# Antibody recognition of a VbhA domain

A tyrosine, able both to pack through its ring and to hydrogen-bond through its hydroxyl, stands out on the helical face of this target, an antitoxin VbhA domain-containing protein from Lachnospiraceae. The binder is an antibody Fv, numbered sequentially along each chain. Nothing here is measured in a laboratory: the structures are predicted, and each effect is judged by a computed interface score.

Target sequence: MNYDKRFSDKAIKYLERVKKAGIENRQELDEISRQAYSDYREGILSEKEYGSIYALLIEYRYPR

Starting design: VH: QVQLVQSGAEVKKPGSSVKVSCKASGGSFRFGLIHWVRQAPGQGLEWMGEILPDFGLTDYNQRFKGRVTITADESTSTAYMELSSLRSEDTAVYYCARSDLLSKPFYMDIWGQGTLVTVSS VL: DIVMTQTPLSLSVTPGQPASISCRSSQSLLHSDGIIKLHWYLQKPGQSPQLLIYEASNRFSGVPDRFSGSGSGTDFTLKISRVEAEDVGVYYCMQGLQYPYTFGQGTKLEIK

This is the structural model for those sequences.
Amino acid sequence: MNYDKRFSDKAIKYLERVKKAGIENRQELDEISRQAYSDYREGILSEKEYGSIYALLIEYRYPR
Amino acid sequence: QVQLVQSGAEVKKPGSSVKVSCKASGGSFRFGLIHWVRQAPGQGLEWMGEILPDFGLTDYNQRFKGRVTITADESTSTAYMELSSLRSEDTAVYYCARSDLLSKPFYMDIWGQGTLVTVSS
Amino acid sequence: DIVMTQTPLSLSVTPGQPASISCRSSQSLLHSDGIIKLHWYLQKPGQSPQLLIYEASNRFSGVPDRFSGSGSGTDFTLKISRVEAEDVGVYYCMQGLQYPYTFGQGTKLEIK
């Protein structure tokens, strides 16, 4: 069994977009959330991929 | 440990609307999905729709599209489901339930106590 | 919509005996991520539903090990190795693969 599958290019690009937006660009964070959620619903992103994107989005939208 | 506490039972006339609330206590629901599921007397469970409160994103079962509106108030950690143009067939217990998107896998792990809505003339 | 069909719709079991509940979906519940999006809930009398089994075979926290789930593709089974009085209620399978999420009709478990 192969356990070393990377995240898809699309998931990686979402994570990079979140990091580039940072905590200050709330409008971009909201847009990323909408797009990533749609891709998850459509099966383009796996549950693990979307969960990782969502966790980072929440961290940035509600900084400590 | 989040608990979902729903508003009380309601008796409604056909053609009116009902709005059921679902308040997260002991925590916040901003880290997950809030679903609405109904159960007619003696019948099974029917998924109505969901909201992602943190971002205001909704999805509805097409059977209810046009009659169901799901909203959330982040400041009070409360979600709402409004069902309009009520019919006697809408008599049911309405549940809210949460999926915690941070602790994968995604499933409805916490349920509210249910709200009985009775539609009768 | 994915149709979920449960059999039997009612089950009466002597305490200590096994029980088996079948759930069939109108299409495969295997997601492209390799995960089966089939879940089992129990609704005890007068209570809200509670999660028992997620992703076909994983017991949710606090669920006794006498409960087990199995299956793949379109055919799934929930087994209770030794039924206890606290197991009475209605058991539902649910698919979480595609909207709208759909449930089976339910299987009522009673003690005889």

The tyrosine is target Y54. In the starting model it touches heavy-chain L52, L101 and L102 and hydrogen-bonds to heavy-chain D54. Elsewhere, salt bridges join target R41 to heavy-chain D59 and target E47 to light-chain K37. Each variant is made from, and compared with, the incumbent, the best design so far.

## Heavy-chain D54W/F55S/F106V

Heavy-chain D54W/F55S/F106V is far inferior to the starting design by the score. In CDR-H2, D54 bonds to target Y54, while F55 lies against target S33, Y54, L57, I58 and R61. In CDR-H3, F106 meets target Y40, E47 and Y50. The variant cannot be placed reliably. Losing two rings and enlarging a small polar residue could each contribute.

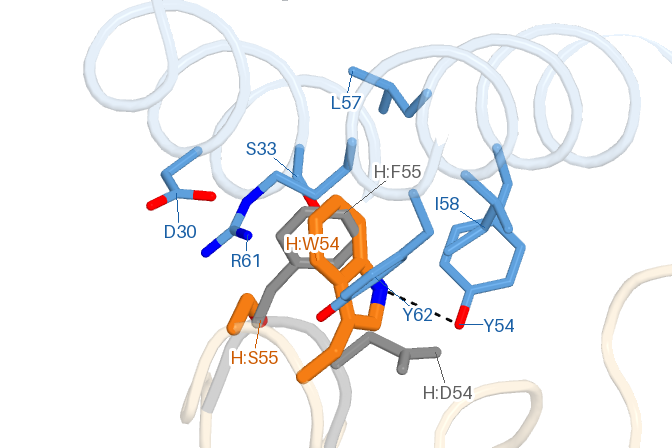
Heavy-chain D54W/F55S near target S33, Y54, I58 and R61, with old side chains gray, new ones orange and target residues blue. Here and below, any dashes link polar atoms that lie close in one sampled model; some don't hold up in repeat predictions, and the text doesn't count them.

## Heavy-chain R30I/E50L/D59S

The calculation strongly disfavors heavy-chain R30I/E50L/D59S. In the incumbent, R30 rests on target Y62, E50 hydrogen-bonds to target Y37, and D59 pairs with target R41. Leucine cannot supply that hydrogen bond, nor serine that salt bridge. These are plausible costs, but no dependable complex emerges to show which matters.

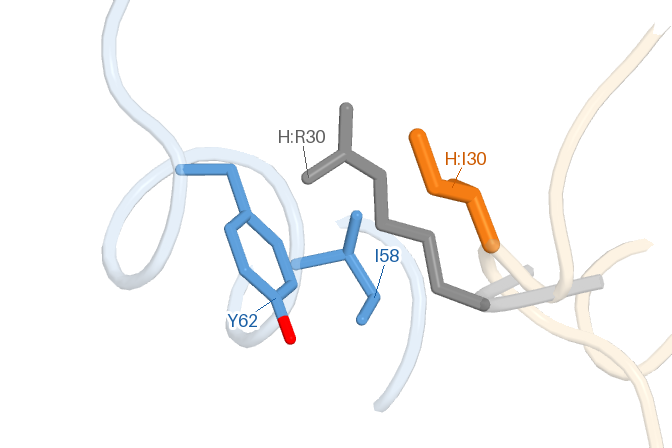
Heavy-chain R30I beside target I58 and Y62, with the variant laid onto the earlier pose.

## Heavy-chain R30L/D54F/F106Y

Heavy-chain R30L/D54F/F106Y is expected to hurt greatly. It replaces the arginine against target Y62, removes the carboxylate bonded to target Y54, and adds a hydroxyl to the ring among target Y40, E47 and Y50. Its placement is uncertain. Both variants lacking heavy-chain D54 fare badly, which suggests a role for the aspartate without isolating it.

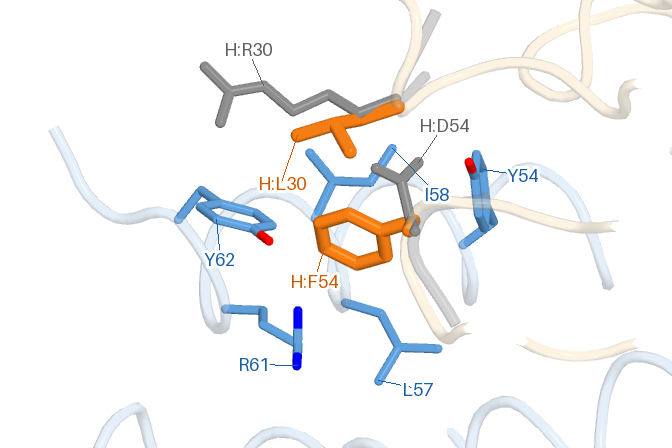
Heavy-chain R30L/D54F with target Y54, I58, R61 and Y62.

## Heavy-chain L57N

Heavy-chain L57N is inferior by the score. This CDR-H2 leucine lies against target R34 and Y37, whereas asparagine keeps only R34. Heavy-chain F106 also loses its packing with target E47 and Y50. New contacts, from heavy-chain P105 to target E47 and from light-chain S32 to the backbone of target G43, apparently do not compensate. Leucine probably suits the tyrosine ring better than a polar amide does.

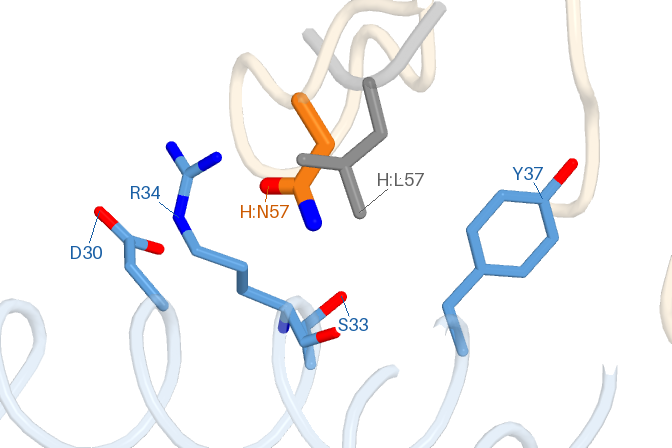
Heavy-chain L57N with target D30, S33, R34 and Y37.

## Light-chain S32F/D33N/R59L

Light-chain S32F/D33N/R59L is heavily disfavored by the calculation. In CDR-L1, S32 grazes target G43, and D33 touches target S46 close to the like charge of target E47. R59, in CDR-L2, has no consistent contact. Neutralizing the aspartate might seem to relieve repulsion, yet the variant has no trustworthy binding geometry, and the responsible change cannot be identified.

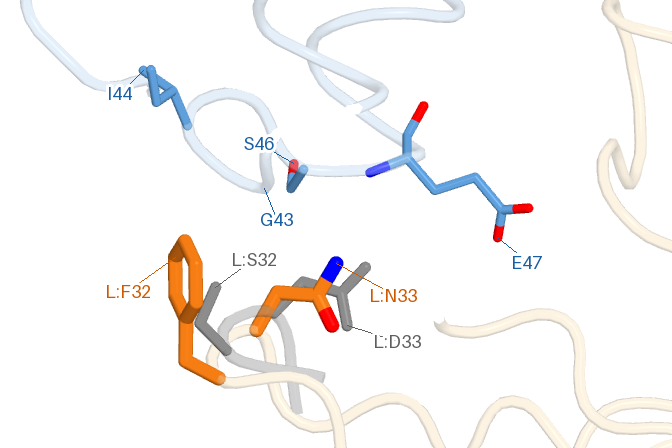
Light-chain S32F/D33N laid onto the earlier pose, near target G43, S46 and E47.

## Heavy-chain F31Y/K104I/P105G

By the score, heavy-chain F31Y/K104I/P105G is far inferior. F31 of CDR-H1 packs against target I58, while K104 and P105 of CDR-H3 only brush target E47. The prediction settles on no clear arrangement for the variant. A hydroxyl beside a nonpolar surface, or a loop loosened by glycine, might be responsible.

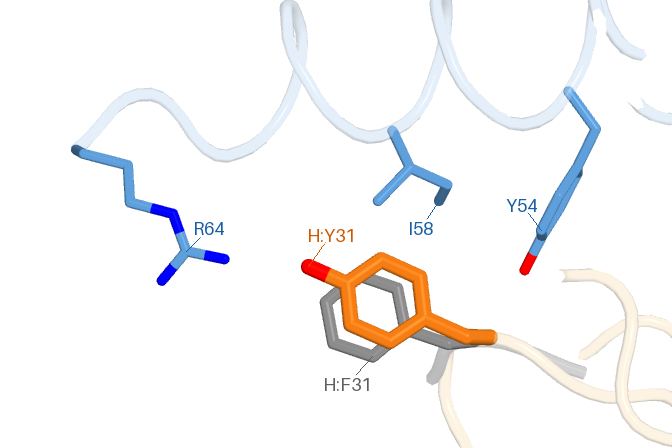
Heavy-chain F31Y laid onto the earlier pose, with target Y54, I58 and R64.

## Heavy-chain F106W

Heavy-chain F106W is favored by the calculation and replaces the starting design as the incumbent. Phenylalanine contacts target Y40, E47 and Y50; tryptophan retains only Y40, and the binder shifts. Heavy-chain L101 now reaches target Y37 and Y50, the backbone hydrogen bond involving heavy-chain D54 moves from target R61 to Y62, and heavy-chain D59 loses its salt bridge. Since the larger ring itself touches less, the gain probably comes from the rearrangement.

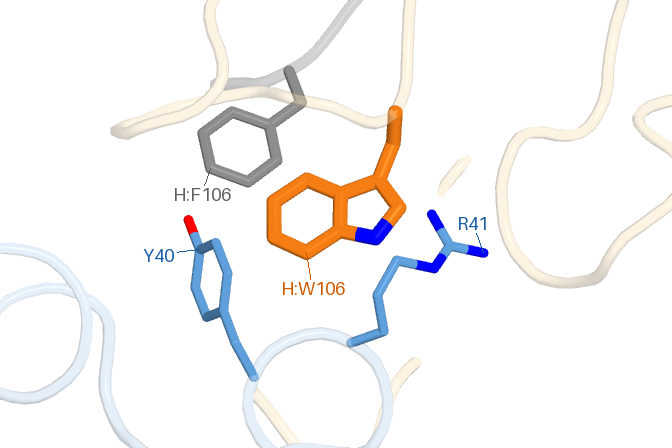
Heavy-chain F106W near target Y40 and R41, with the old binder laid onto the new pose.

## Heavy-chain E50W/L57W

Heavy-chain E50W/L57W is expected to hurt severely. Both CDR-H2 residues meet target Y37, glutamate through a hydrogen bond and leucine through packing that extends to target R34. Two indoles may overcrowd this stretch of helix, although the modelled complex is too uncertain to confirm it.

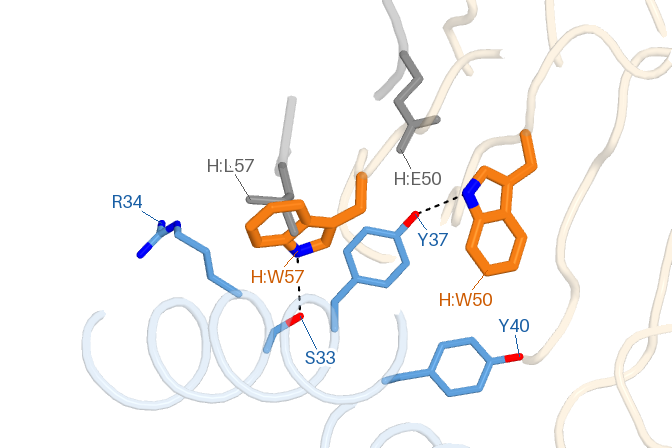
Heavy-chain E50W/L57W with target S33, R34, Y37 and Y40.

## Heavy-chain K104I with light-chain Y101R

Heavy-chain K104I with light-chain Y101R is superior by the score, and both changes are carried forward. The isoleucine lightly touches target E47, where the lysine has no lasting contact. In CDR-L3, the tyrosine packs against and hydrogen-bonds to target R41, whereas the arginine only skims target Y40.

The binder shifts again. Heavy-chain D59 recovers its salt bridge to target R41, and heavy-chain F31 gains a backbone hydrogen bond to target Y54. In exchange, heavy-chain L33 and L101 leave target Y37, and heavy-chain D54 stops packing against target Y54. The benefit may again be indirect, and neither change can be credited alone.

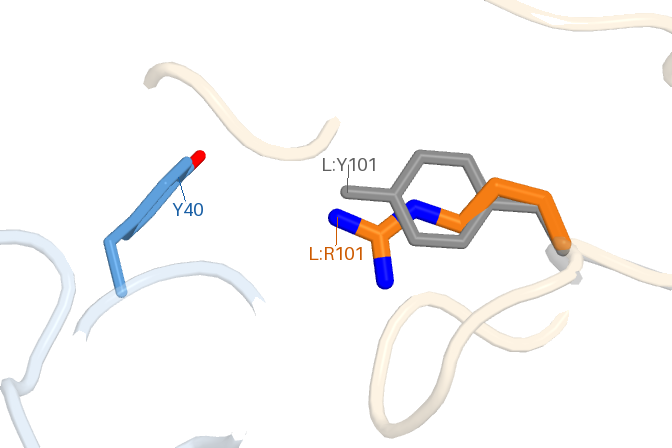
Light-chain Y101R beside target Y40, with the old binder laid onto the new pose.

## Light-chain K37N

The calculation disfavors light-chain K37N. The CDR-L1 lysine forms a salt bridge with target E47, which the shorter, neutral asparagine scarcely reaches. Heavy-chain W106 picks up a contact with target G51, but the lost charge pair likely outweighs it.

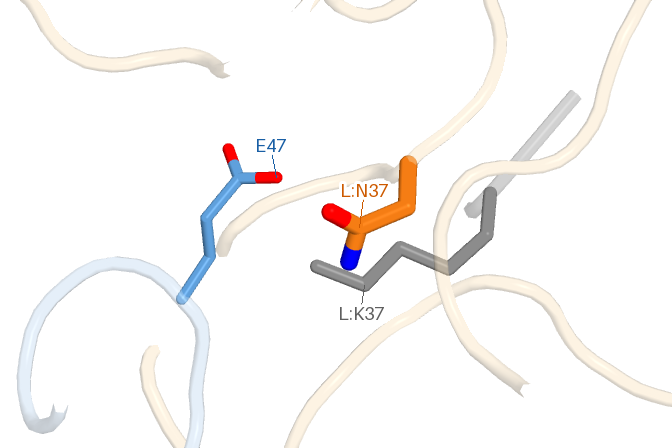
Light-chain K37N opposite target E47.

## Light-chain D33T

Light-chain D33T is far inferior by the score. Aspartate sits against target S46, while threonine makes only glancing contact. So small a difference does not explain so large an effect. Still, this single change shows that the position is sensitive, consistent with the earlier variant containing light-chain D33N.

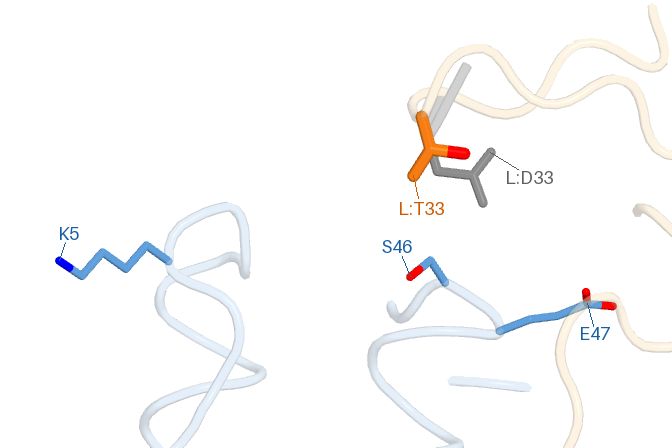
Light-chain D33T with target K5, S46 and E47.

## Heavy-chain L52F

Heavy-chain L52F is strongly disfavored by the calculation. The CDR-H2 leucine touches target Y54, and phenylalanine reaches target Y37 and Y50 as well. Its neighbors adjust: heavy-chain F31 loses its backbone bond to target Y54, and heavy-chain D54 loses packing with target I58 and a backbone bond with target Y62. Other contacts form with target Y62 and D30. The ring seems to gain its extra contacts at the expense of the fit around it.

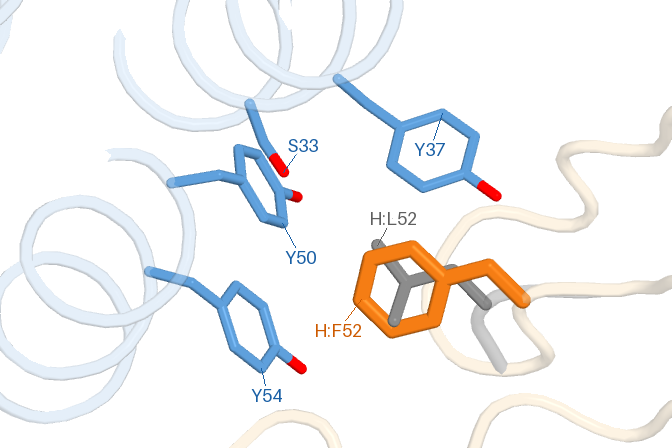
Heavy-chain L52F among target S33, Y37, Y50 and Y54.

## Heavy-chain W106F

Heavy-chain W106F is expected to help greatly and gives the new incumbent. Tryptophan by now packs against target Y40 and E47 and hydrogen-bonds to the latter. Phenylalanine keeps both partners, bonds to E47 through the backbone and adds target Y50. Heavy-chain I104 settles against target E47. Heavy-chain D54 regains its backbone bond with target R61 and trades a backbone bond with target Y62 for a side-chain one.

This reverses a change that was itself favored. Only heavy-chain K104I and light-chain Y101R have entered since, so the preferred ring appears to depend on those residues and the accompanying pose.

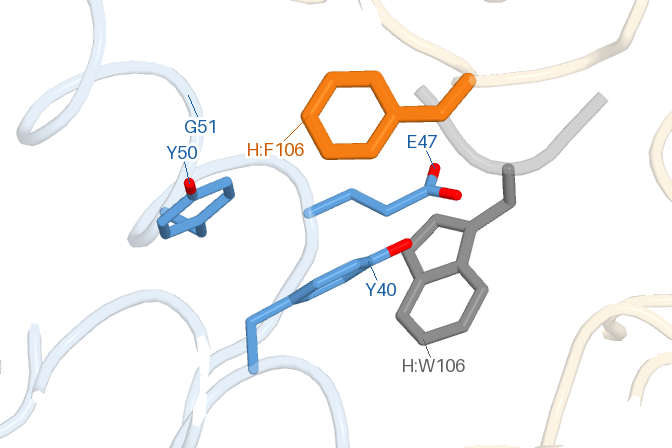
Heavy-chain W106F with target Y40, E47, Y50 and G51.

## Heavy-chain F29L/S99T with light-chain H31F

The calculation favors heavy-chain F29L/S99T with light-chain H31F, and all three join the incumbent. Neither heavy-chain position holds a steady target contact before or after. In CDR-L1, histidine hydrogen-bonds to the backbone of target G43 and touches target S46, whereas phenylalanine lies against both. Heavy-chain D54 also gains packing with target Y62. A nonpolar ring may cover the target loop well, but the other changes could contribute by shaping the antibody's loops.

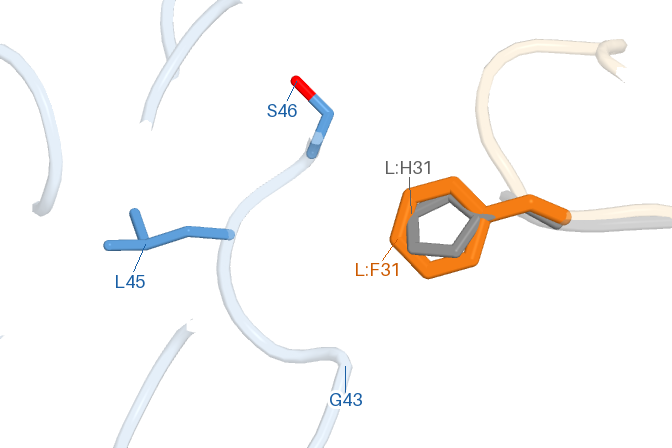
Light-chain H31F beside target G43, L45 and S46.

## Heavy-chain E50I

Heavy-chain E50I is inferior by the score. Glutamate hydrogen-bonds to target Y37, while isoleucine can only pack there. Heavy-chain D59 now bonds to and touches that tyrosine, and heavy-chain F55 reaches target D30, but heavy-chain L57 loses target S33. A hydrogen-bond acceptor seems preferable here, which also fits the combined variants carrying leucine or tryptophan at this position.

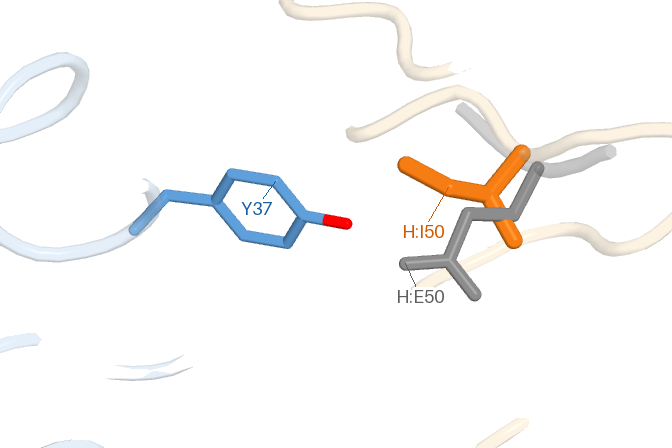
Heavy-chain E50I beside target Y37.

## The resulting design

The best design carries heavy-chain F29L/S99T/K104I and light-chain H31F/Y101R, with heavy-chain position 106 back at phenylalanine. It is far superior to the start by the score, and its interface is predicted with confidence.

Final sequence: VH: QVQLVQSGAEVKKPGSSVKVSCKASGGSLRFGLIHWVRQAPGQGLEWMGEILPDFGLTDYNQRFKGRVTITADESTSTAYMELSSLRSEDTAVYYCARTDLLSIPFYMDIWGQGTLVTVSS VL: DIVMTQTPLSLSVTPGQPASISCRSSQSLLFSDGIIKLHWYLQKPGQSPQLLIYEASNRFSGVPDRFSGSGSGTDFTLKISRVEAEDVGVYYCMQGLQYPRTFGQGTKLEIK

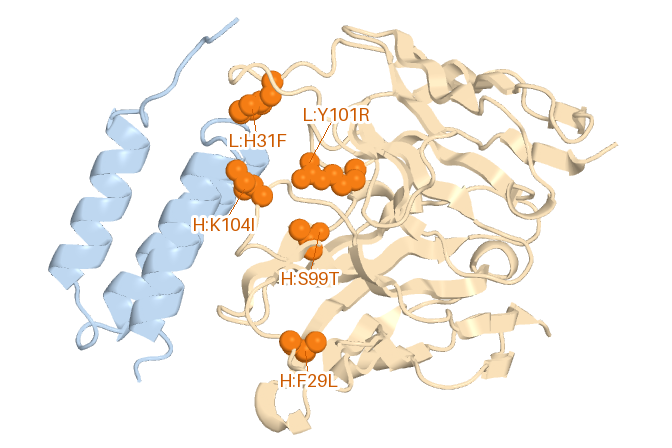
The whole final complex, with the target pale blue, the binder pale orange and side chains that differ from the start as orange spheres.

## What this target asks of a binder

The predictions favor a mixed setting for target Y54: leucines at heavy-chain 52, 101 and 102 for packing, with hydrogen bonds from heavy-chain D54 and the CDR-H1 backbone. Heavy-chain F31 and F55 cover neighboring target I58. Target Y37 is likewise best served by an acceptor, heavy-chain E50, alongside an aliphatic residue, heavy-chain L57.

The favored design pairs target R41 with heavy-chain D59 and target E47 with light-chain K37. Phenylalanine at heavy-chain 106 spans target Y40, E47 and Y50, and is preferred to tryptophan once heavy-chain I104 and light-chain R101 are present. At the target loop around G43 and S46, the calculations support light-chain D33 and, as part of a combined change, light-chain F31.

They disfavor extra bulk at heavy-chain 52, asparagine at heavy-chain 57, and the tested neutral replacements of heavy-chain E50 and light-chain D33 and K37. Replacing several established contact residues at once is also predicted to hurt. After a shift in pose, an earlier side-chain choice is worth testing again.